User: A helical leucine sits at the centre of this site on a BolA-like protein from Panagrolaimidae. The binder is a nanobody.

Target: MTTQQTIKEKLELNLDTDIVQVHDLSDGCGDKYDIVVAAARFKDMNTLARHRLIHSILKQELKFAHAVTLHTFSIEEYEKAVEFQIPKKKVLESLEDPKSA

Starting binder: QVQLVESGGGLVQAGGSLRLSCAASGFTDGTPRMAWFRRAPGKEREFVAAISPRRGKAYYADSVKGRFTISRDHAKNTVSLQMNSLRPEDTAVYYCAAQRAGFVFTESEEGYAYWGQGTRVTVSA

Backbone model:
Amino acid sequence: MTTQQTIKEKLELNLDTDIVQVHDLSDGCGDKYDIVVAAARFKDMNTLARHRLIHSILKQELKFAHAVTLHTFSIEEYEKAVEFQIPKKKVLESLEDPKSA
Amino acid sequence: QVQLVESGGGLVQAGGSLRLSCAASGFTDGTPRMAWFRRAPGKEREFVAAISPRRGKAYYADSVKGRFTISRDHAKNTVSLQMNSLRPEDTAVYYCAAQRAGFVFTESEEGYAYWGQGTRVTVSA
């Protein structure tokens, strides 16, 4: 059982989405996470509102995390990123691609 | 007015299976996040499983993960709990519950606004 897996499941449940990737950048220590999520719920939400919602969902799981990087997309935004022939993983892993907080 | 009605409870031997159903009605914008809770004799209600409104993303308590499956049928407006590999400690009254739309998921019963009356499940050794 991993906190990474719990984070993924809670985001999927809360945001009603299949499009969630969670990477523990601290070798399982739970100190740093890189999270990608796309959800219909994010339509018409600005980045601050999206991030506040995610932190409220993950309040317990991120309680002790030092750093969390969030890459959030509405479904329309996500489809456009995939449409430009950038593999889903490359888009989500690119340093130039993620939306910043 | 919102109504949740559970069915499918009964007596089953350990190792057996049961399928519970929860019929939901009265929601104006479709059925929200739904959950199953259970209360064993002498204990508080505890969370069992939850399911998201449209895409059916599920979350399970550790004690039932791998044995129970929550699902929903949008056409019938029902949520089901398939319980396999049942154990005597699964004996409880099982309750269907719903959160208000927009609320963050919680395993705490206080976060659920709507409740059914419950259906009894007894697992004999």

How do they meet?

Expert: That leucine, target L13, is surrounded by binder R33, A50, S52, Y59 and F105. The binder's CDR2 loop also meets the target loop from D16 to D18, while CDR3 reaches target I57. Numbering is sequential along each chain, with no antibody scheme. All structures and effects of changes are inferred from computed predictions, not measured. Each trial modifies the reference, meaning the best design so far.

User: The first trial is V104->Y, in CDR3, where the valine rests against target I57. Is that a gain or a loss for binding?

Expert: A large predicted loss, with no reliable pose. The tyrosine ring may be too bulky to fit beside that helix.

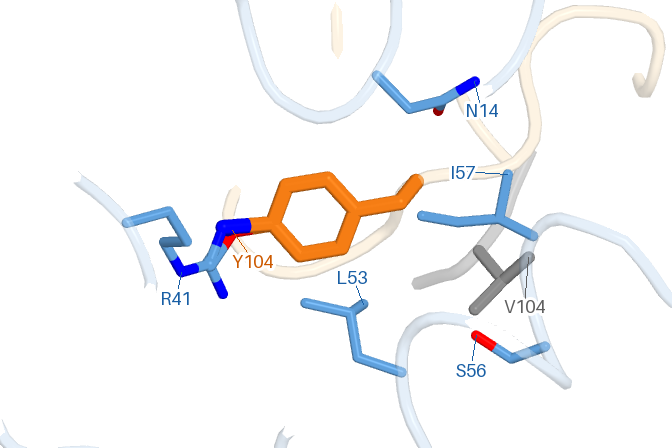
V104->Y near target L53, S56 and I57, with the old side chain gray, the new one orange and target residues blue. Each close-up shows one of several predicted models, with close polar atoms joined by dashes; a bond that most other predictions lack is treated as absent in the text.

User: In CDR2, R54 makes a salt bridge and a backbone hydrogen bond to target D16, and Y59 lies across target E9, K10 and L13. With R54->W and Y59->A, does the binder hold on as well?

Expert: No, it is predicted to hold less well. W54 keeps only the backbone bond, and A59 touches only L13. The pose shifts, and binder R33 and A50 stop packing against L13, though some new contacts form. Losing the tyrosine's broad surface may matter, but either change could be responsible.

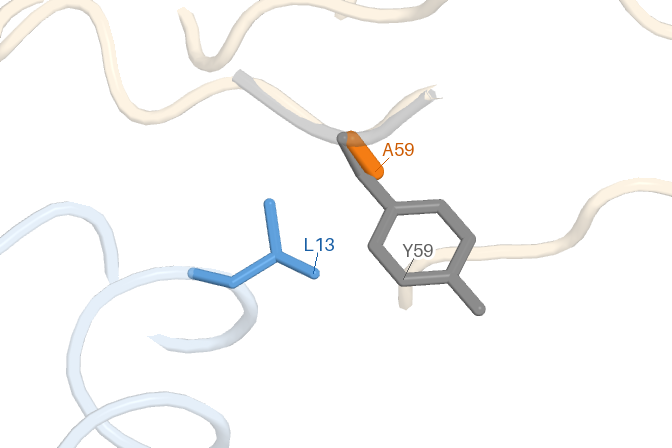
Y59->A beside target L13, with the old binder laid onto the new pose.

User: Also in CDR2, A50 touches target L13, while K57 lies against target E12 and T17 and pairs with D18. How is binding affected by A50->M with K57->N?

Expert: Very negatively, in the prediction. No dependable pose emerges. Methionine could crowd L13, and asparagine gives up a charge suited to the acidic loop.

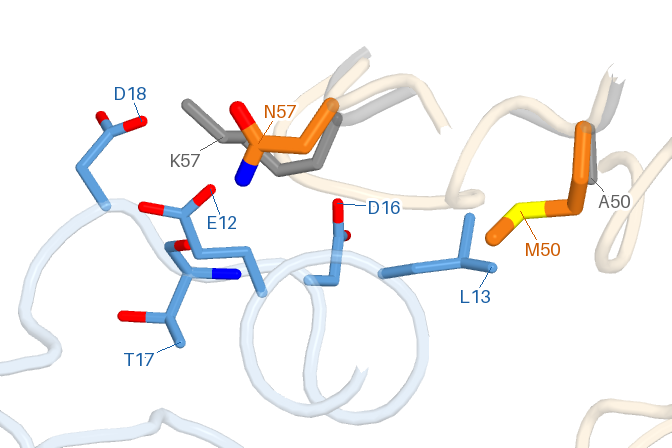
K57->N and A50->M laid onto the earlier pose, near target E12, L13 and D18.

User: P53, in CDR2, sits against target D16. Would P53->Y be a gain or a loss?

Expert: A predicted loss. Tyrosine only grazes D16, and binder R54 loses its salt bridge there, although binder R33 gains contact with target N14. Proline's rigid ring probably helps shape this turn.

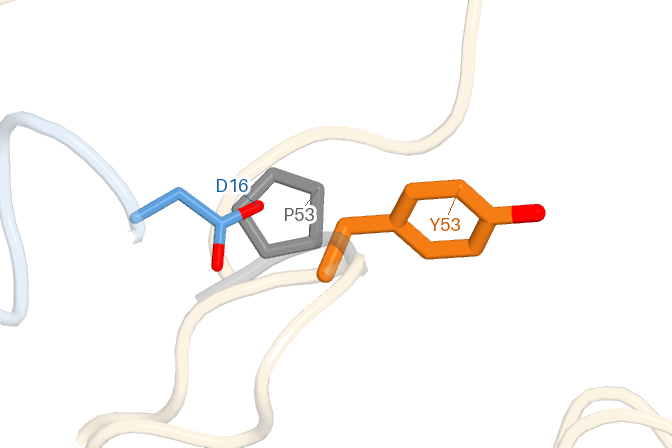
P53->Y beside target D16.

User: Y59->K replaces the ring covering target E9, K10 and L13. Is that a stronger or a weaker candidate?

Expert: Much weaker, by prediction, and the binder cannot be placed with confidence. Lysine might pair with E9, but it lacks a flat face for L13 and could repel K10.

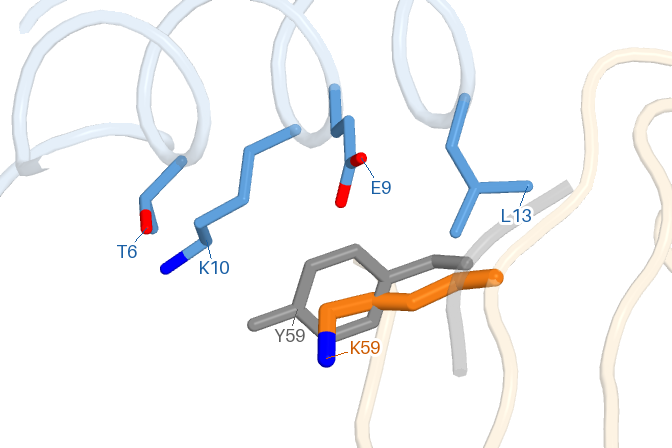
Y59->K near target T6, E9, K10 and L13.

User: P53->G and V104->G replace the residues touching target D16 and I57, respectively. Is that favourable?

Expert: No, it is modelled as highly unfavourable, without a trustworthy pose. Glycines remove packing surface and may loosen both loops, though their separate effects are unknown.

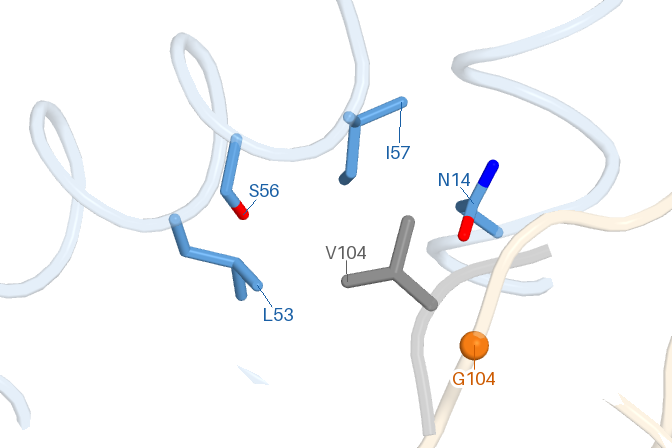
V104->G laid onto the earlier pose, near target L53, S56 and I57.

User: R33, in CDR1, touches target L13 and bonds to the N14 backbone. R55, in CDR2, contacts target D16 and T17 and pairs with D18. Is R33->W with R55->H a gain or a loss?

Expert: Seemingly a large loss, with no convincing computed pose. Tryptophan may crowd the helix, or the shorter, mostly neutral histidine may serve the acidic loop poorly.

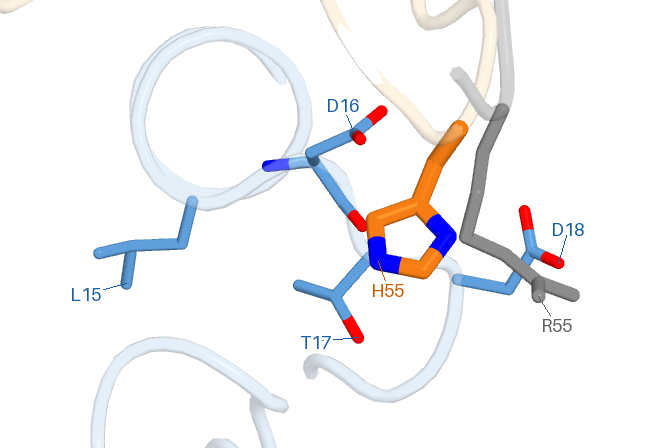
R55->H laid onto the earlier pose, near target D16, T17 and D18.

User: R33->A changes that same contact with target L13 and N14, and K57->F replaces the lysine paired with target D18. Does this variant hold on as well?

Expert: No, its predicted hold is weaker. A33 makes no lasting contact. F57 lies along target E12 and D16 to D18 but cannot form a salt bridge. Either missing interaction could explain the drop.

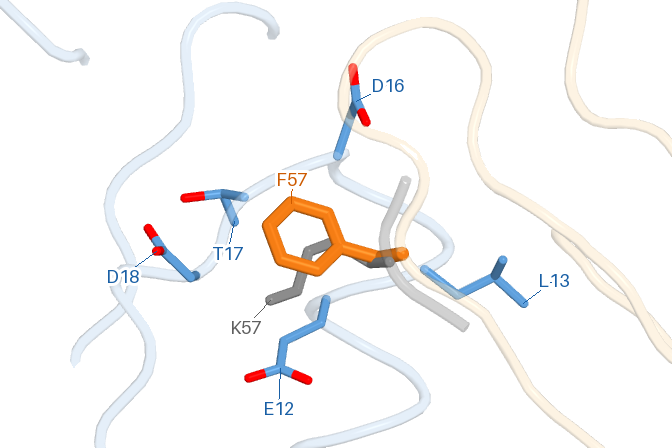
K57->F near target E12, D16, T17 and D18.

User: R55 pairs with target D18, and F103, in CDR3, just brushes target N14. How is binding affected by R55->N with F103->Q?

Expert: Very negatively, as modelled, leaving no reliable pose. Both trials replacing R55 fare badly, which suggests its charge is useful, but neither isolates it.

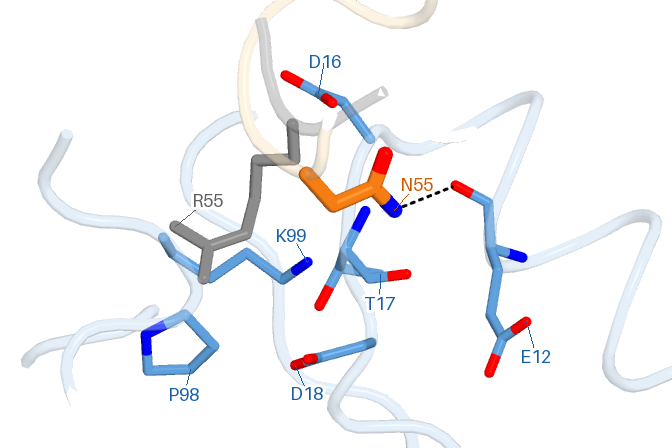
R55->N near target D16, T17 and D18.

User: Would K57->H alone, at the contact with target E12, T17 and D18, be a gain or a loss?

Expert: Neither, by prediction, so the starting design remains the reference. Histidine keeps that packing and hydrogen-bonds to D18 and the T17 backbone, perhaps compensating for the salt bridge.

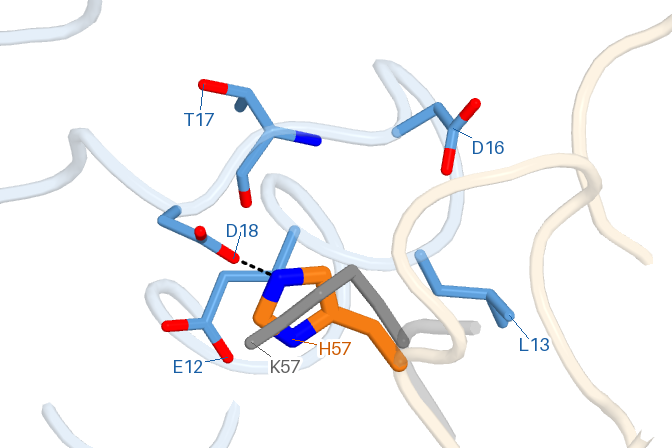
K57->H near target E12, T17 and D18.

User: R33->I replaces the arginine touching target L13 and bonding to the N14 backbone. Stronger or weaker?

Expert: Neither; it is predicted to be about equivalent and is not kept. Isoleucine still meets L13, while the N14 bond and binder R54's salt bridge disappear. Nonpolar contact with the leucine may be enough here.

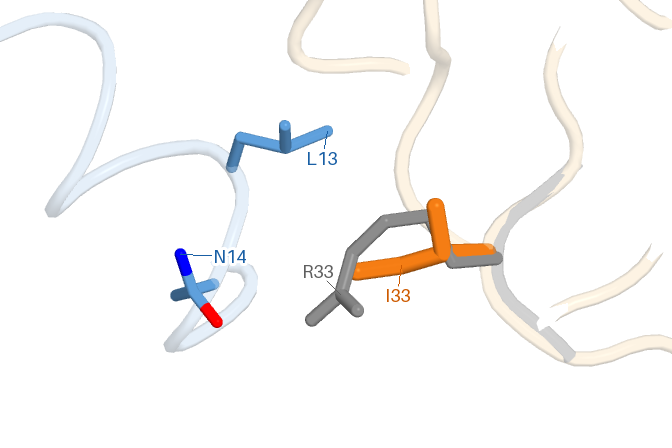
R33->I beside target L13 and N14.

User: S52, in CDR2, touches target L13 and hydrogen-bonds to D16, and Y59 covers target E9, K10 and L13. Is S52->T with Y59->R favourable?

Expert: No, the prediction is unfavourable. Threonine preserves serine's contacts, and R59 pairs with E9 while touching L13. However, binder R33 and A50 lose their packing on L13, and R54 its salt bridge. The new charge pair may be a poor substitute for the ring.

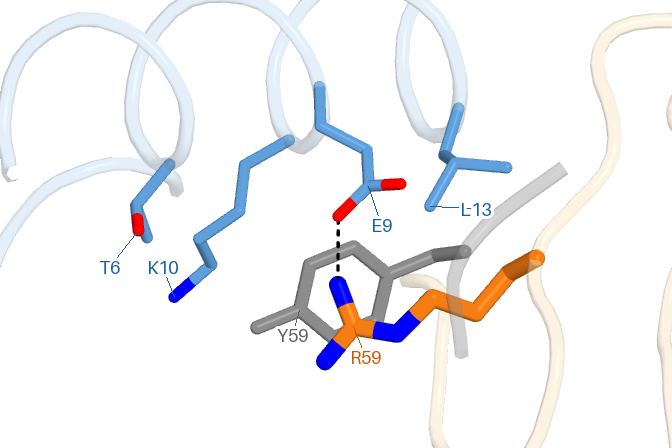
Y59->R near target T6, E9, K10 and L13.

User: F105, in CDR3, leans on target L13, and its backbone bonds to N14. Is F105->H a gain or a loss?

Expert: A predicted gain, and it becomes the reference. Histidine has no steady contact itself, but binder T106 now reaches L13, V104 adds target S56, and R33 bonds to N14's side chain instead of its backbone. Removing phenylalanine may let CDR3 settle more comfortably.

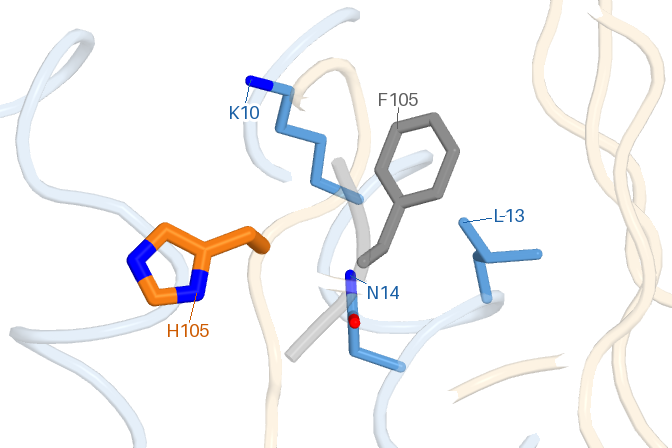
F105->H near target K10, L13 and N14.

User: In this reference, P53 touches target D16 and R54's backbone bonds to it. With P53->G and R54->G, does the binder hold on as well?

Expert: No, it is expected to hold less well. The backbone bond survives, but G53 hardly reaches D16. Consecutive glycines probably make the turn too flexible.

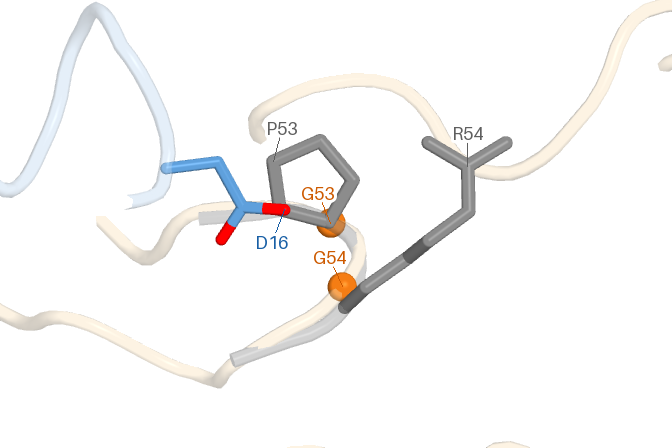
R54->G and P53->G beside target D16.

User: G56, in CDR2, only skims target D16. How is binding affected by G56->Q?

Expert: Very negatively, according to the prediction. Glutamine skims D16 too, so contacts do not explain it. The turn may need backbone angles that glycine adopts most easily.

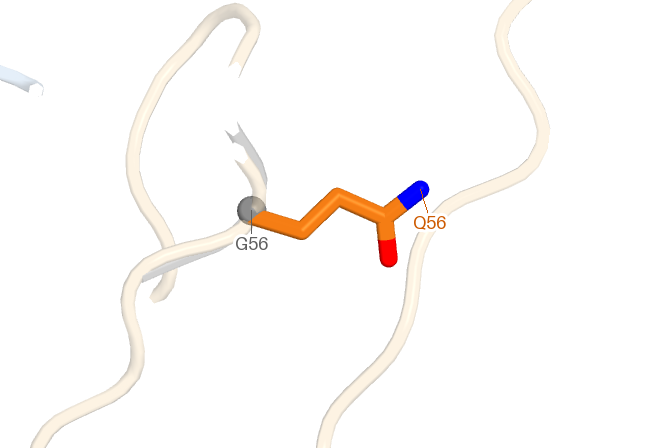
G56->Q, with no target residue close enough to draw.

User: R33 now touches target L13 and bonds to N14, while H105 has no stable partner. Would R33->I with H105->D be a gain or a loss?

Expert: A computed gain, and both changes enter the reference. I33 touches L13 and D105 stays free. Binder positions 33 and 106 lose hydrogen bonds to N14, and R55 leaves target T17, so the contacts offer no clear reason. R33->I was neutral earlier, which points to D105 or the combination.

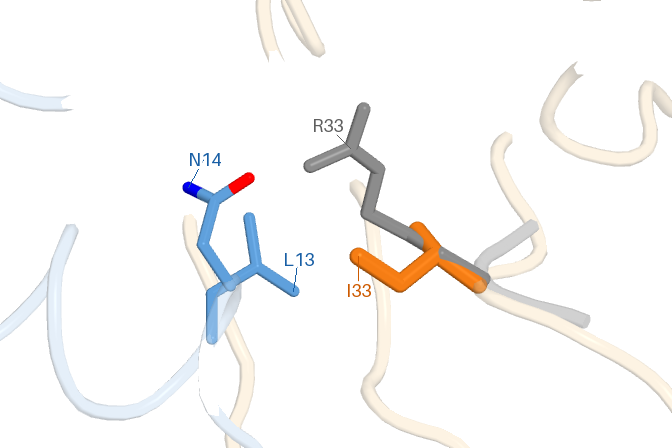
R33->I near target L13 and N14.

User: P53 rests on target D16, and T106, in CDR3, on target L13. Does P53->R with T106->W make a stronger or a weaker candidate?

Expert: A far weaker one, as predicted, with no credible pose. Tryptophan may overfill the space beside L13, and losing proline may unsettle CDR2.

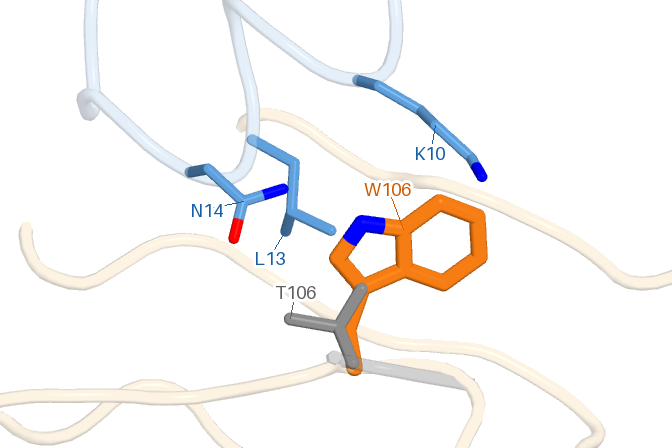
T106->W laid onto the earlier pose, near target K10, L13 and N14.

User: D29, in CDR1, makes no consistent target contact. Is D29->S favourable?

Expert: It is predicted to be neutral and is not carried forward. Serine makes no consistent contact either, which probably explains the indifference.

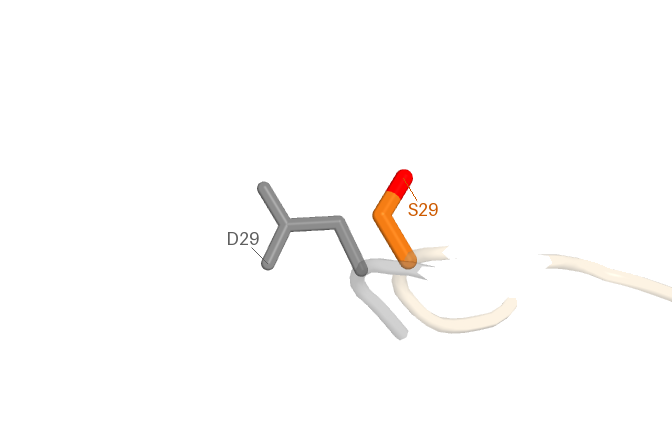
D29->S, with no target residue near enough to show.

User: In CDR3, Q99 grazes target N14, and F103 now has no steady contact. Is Q99->L with F103->S a gain or a loss?

Expert: A predicted gain, making this the reference. L99 has no lasting target contact and S103 only brushes N14, so the interface says little about why. The pair may favour a suitable loop shape, but neither can be credited alone.

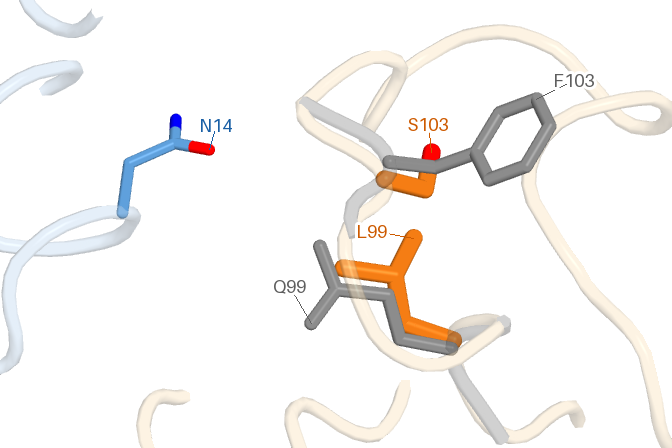
Q99->L and F103->S near target N14.

User: Which design comes out best overall?

Expert: The one carrying R33->I, Q99->L, F103->S and F105->D, the last by way of histidine. It ranks far above the start, with a confidently predicted interface.

Final binder: QVQLVESGGGLVQAGGSLRLSCAASGFTDGTPIMAWFRRAPGKEREFVAAISPRRGKAYYADSVKGRFTISRDHAKNTVSLQMNSLRPEDTAVYYCAALRAGSVDTESEEGYAYWGQGTRVTVSA

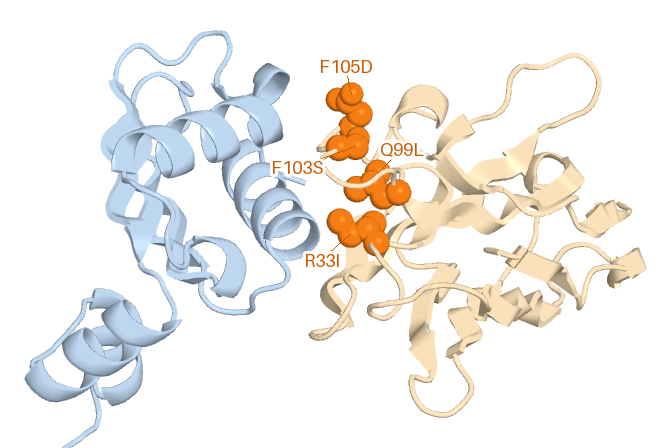
The final complex, with the target pale blue, the binder pale orange and side chains that differ from the start as orange spheres.

User: What does this target want from a binder?

Expert: The predictions favour enclosing target L13 with compact side chains, binder I33, A50, S52 and T106, plus the aromatic Y59. A modest nonpolar residue, V104, suits target S56 and I57.

At the acidic loop, they favour hydrogen bonds to target D16 from binder S52 and the backbones of R54 and R55, with P53, R55 and G56 retained. Binder position 57 suits a side chain that can bond to target D18, either lysine or histidine. In the final model, binder K57, K65 and E107 also pair with target E12, E9 and K10, respectively, though K65 and E107 are untested.

In CDR3, the preferred designs have polar residues at 103 and 105, alongside L99. The predictions argue against tyrosine at 104, a positive charge in place of Y59, and disturbing the CDR2 turn. Bulky replacements at 33, 50 and 106 also look risky, though that evidence comes only from paired changes.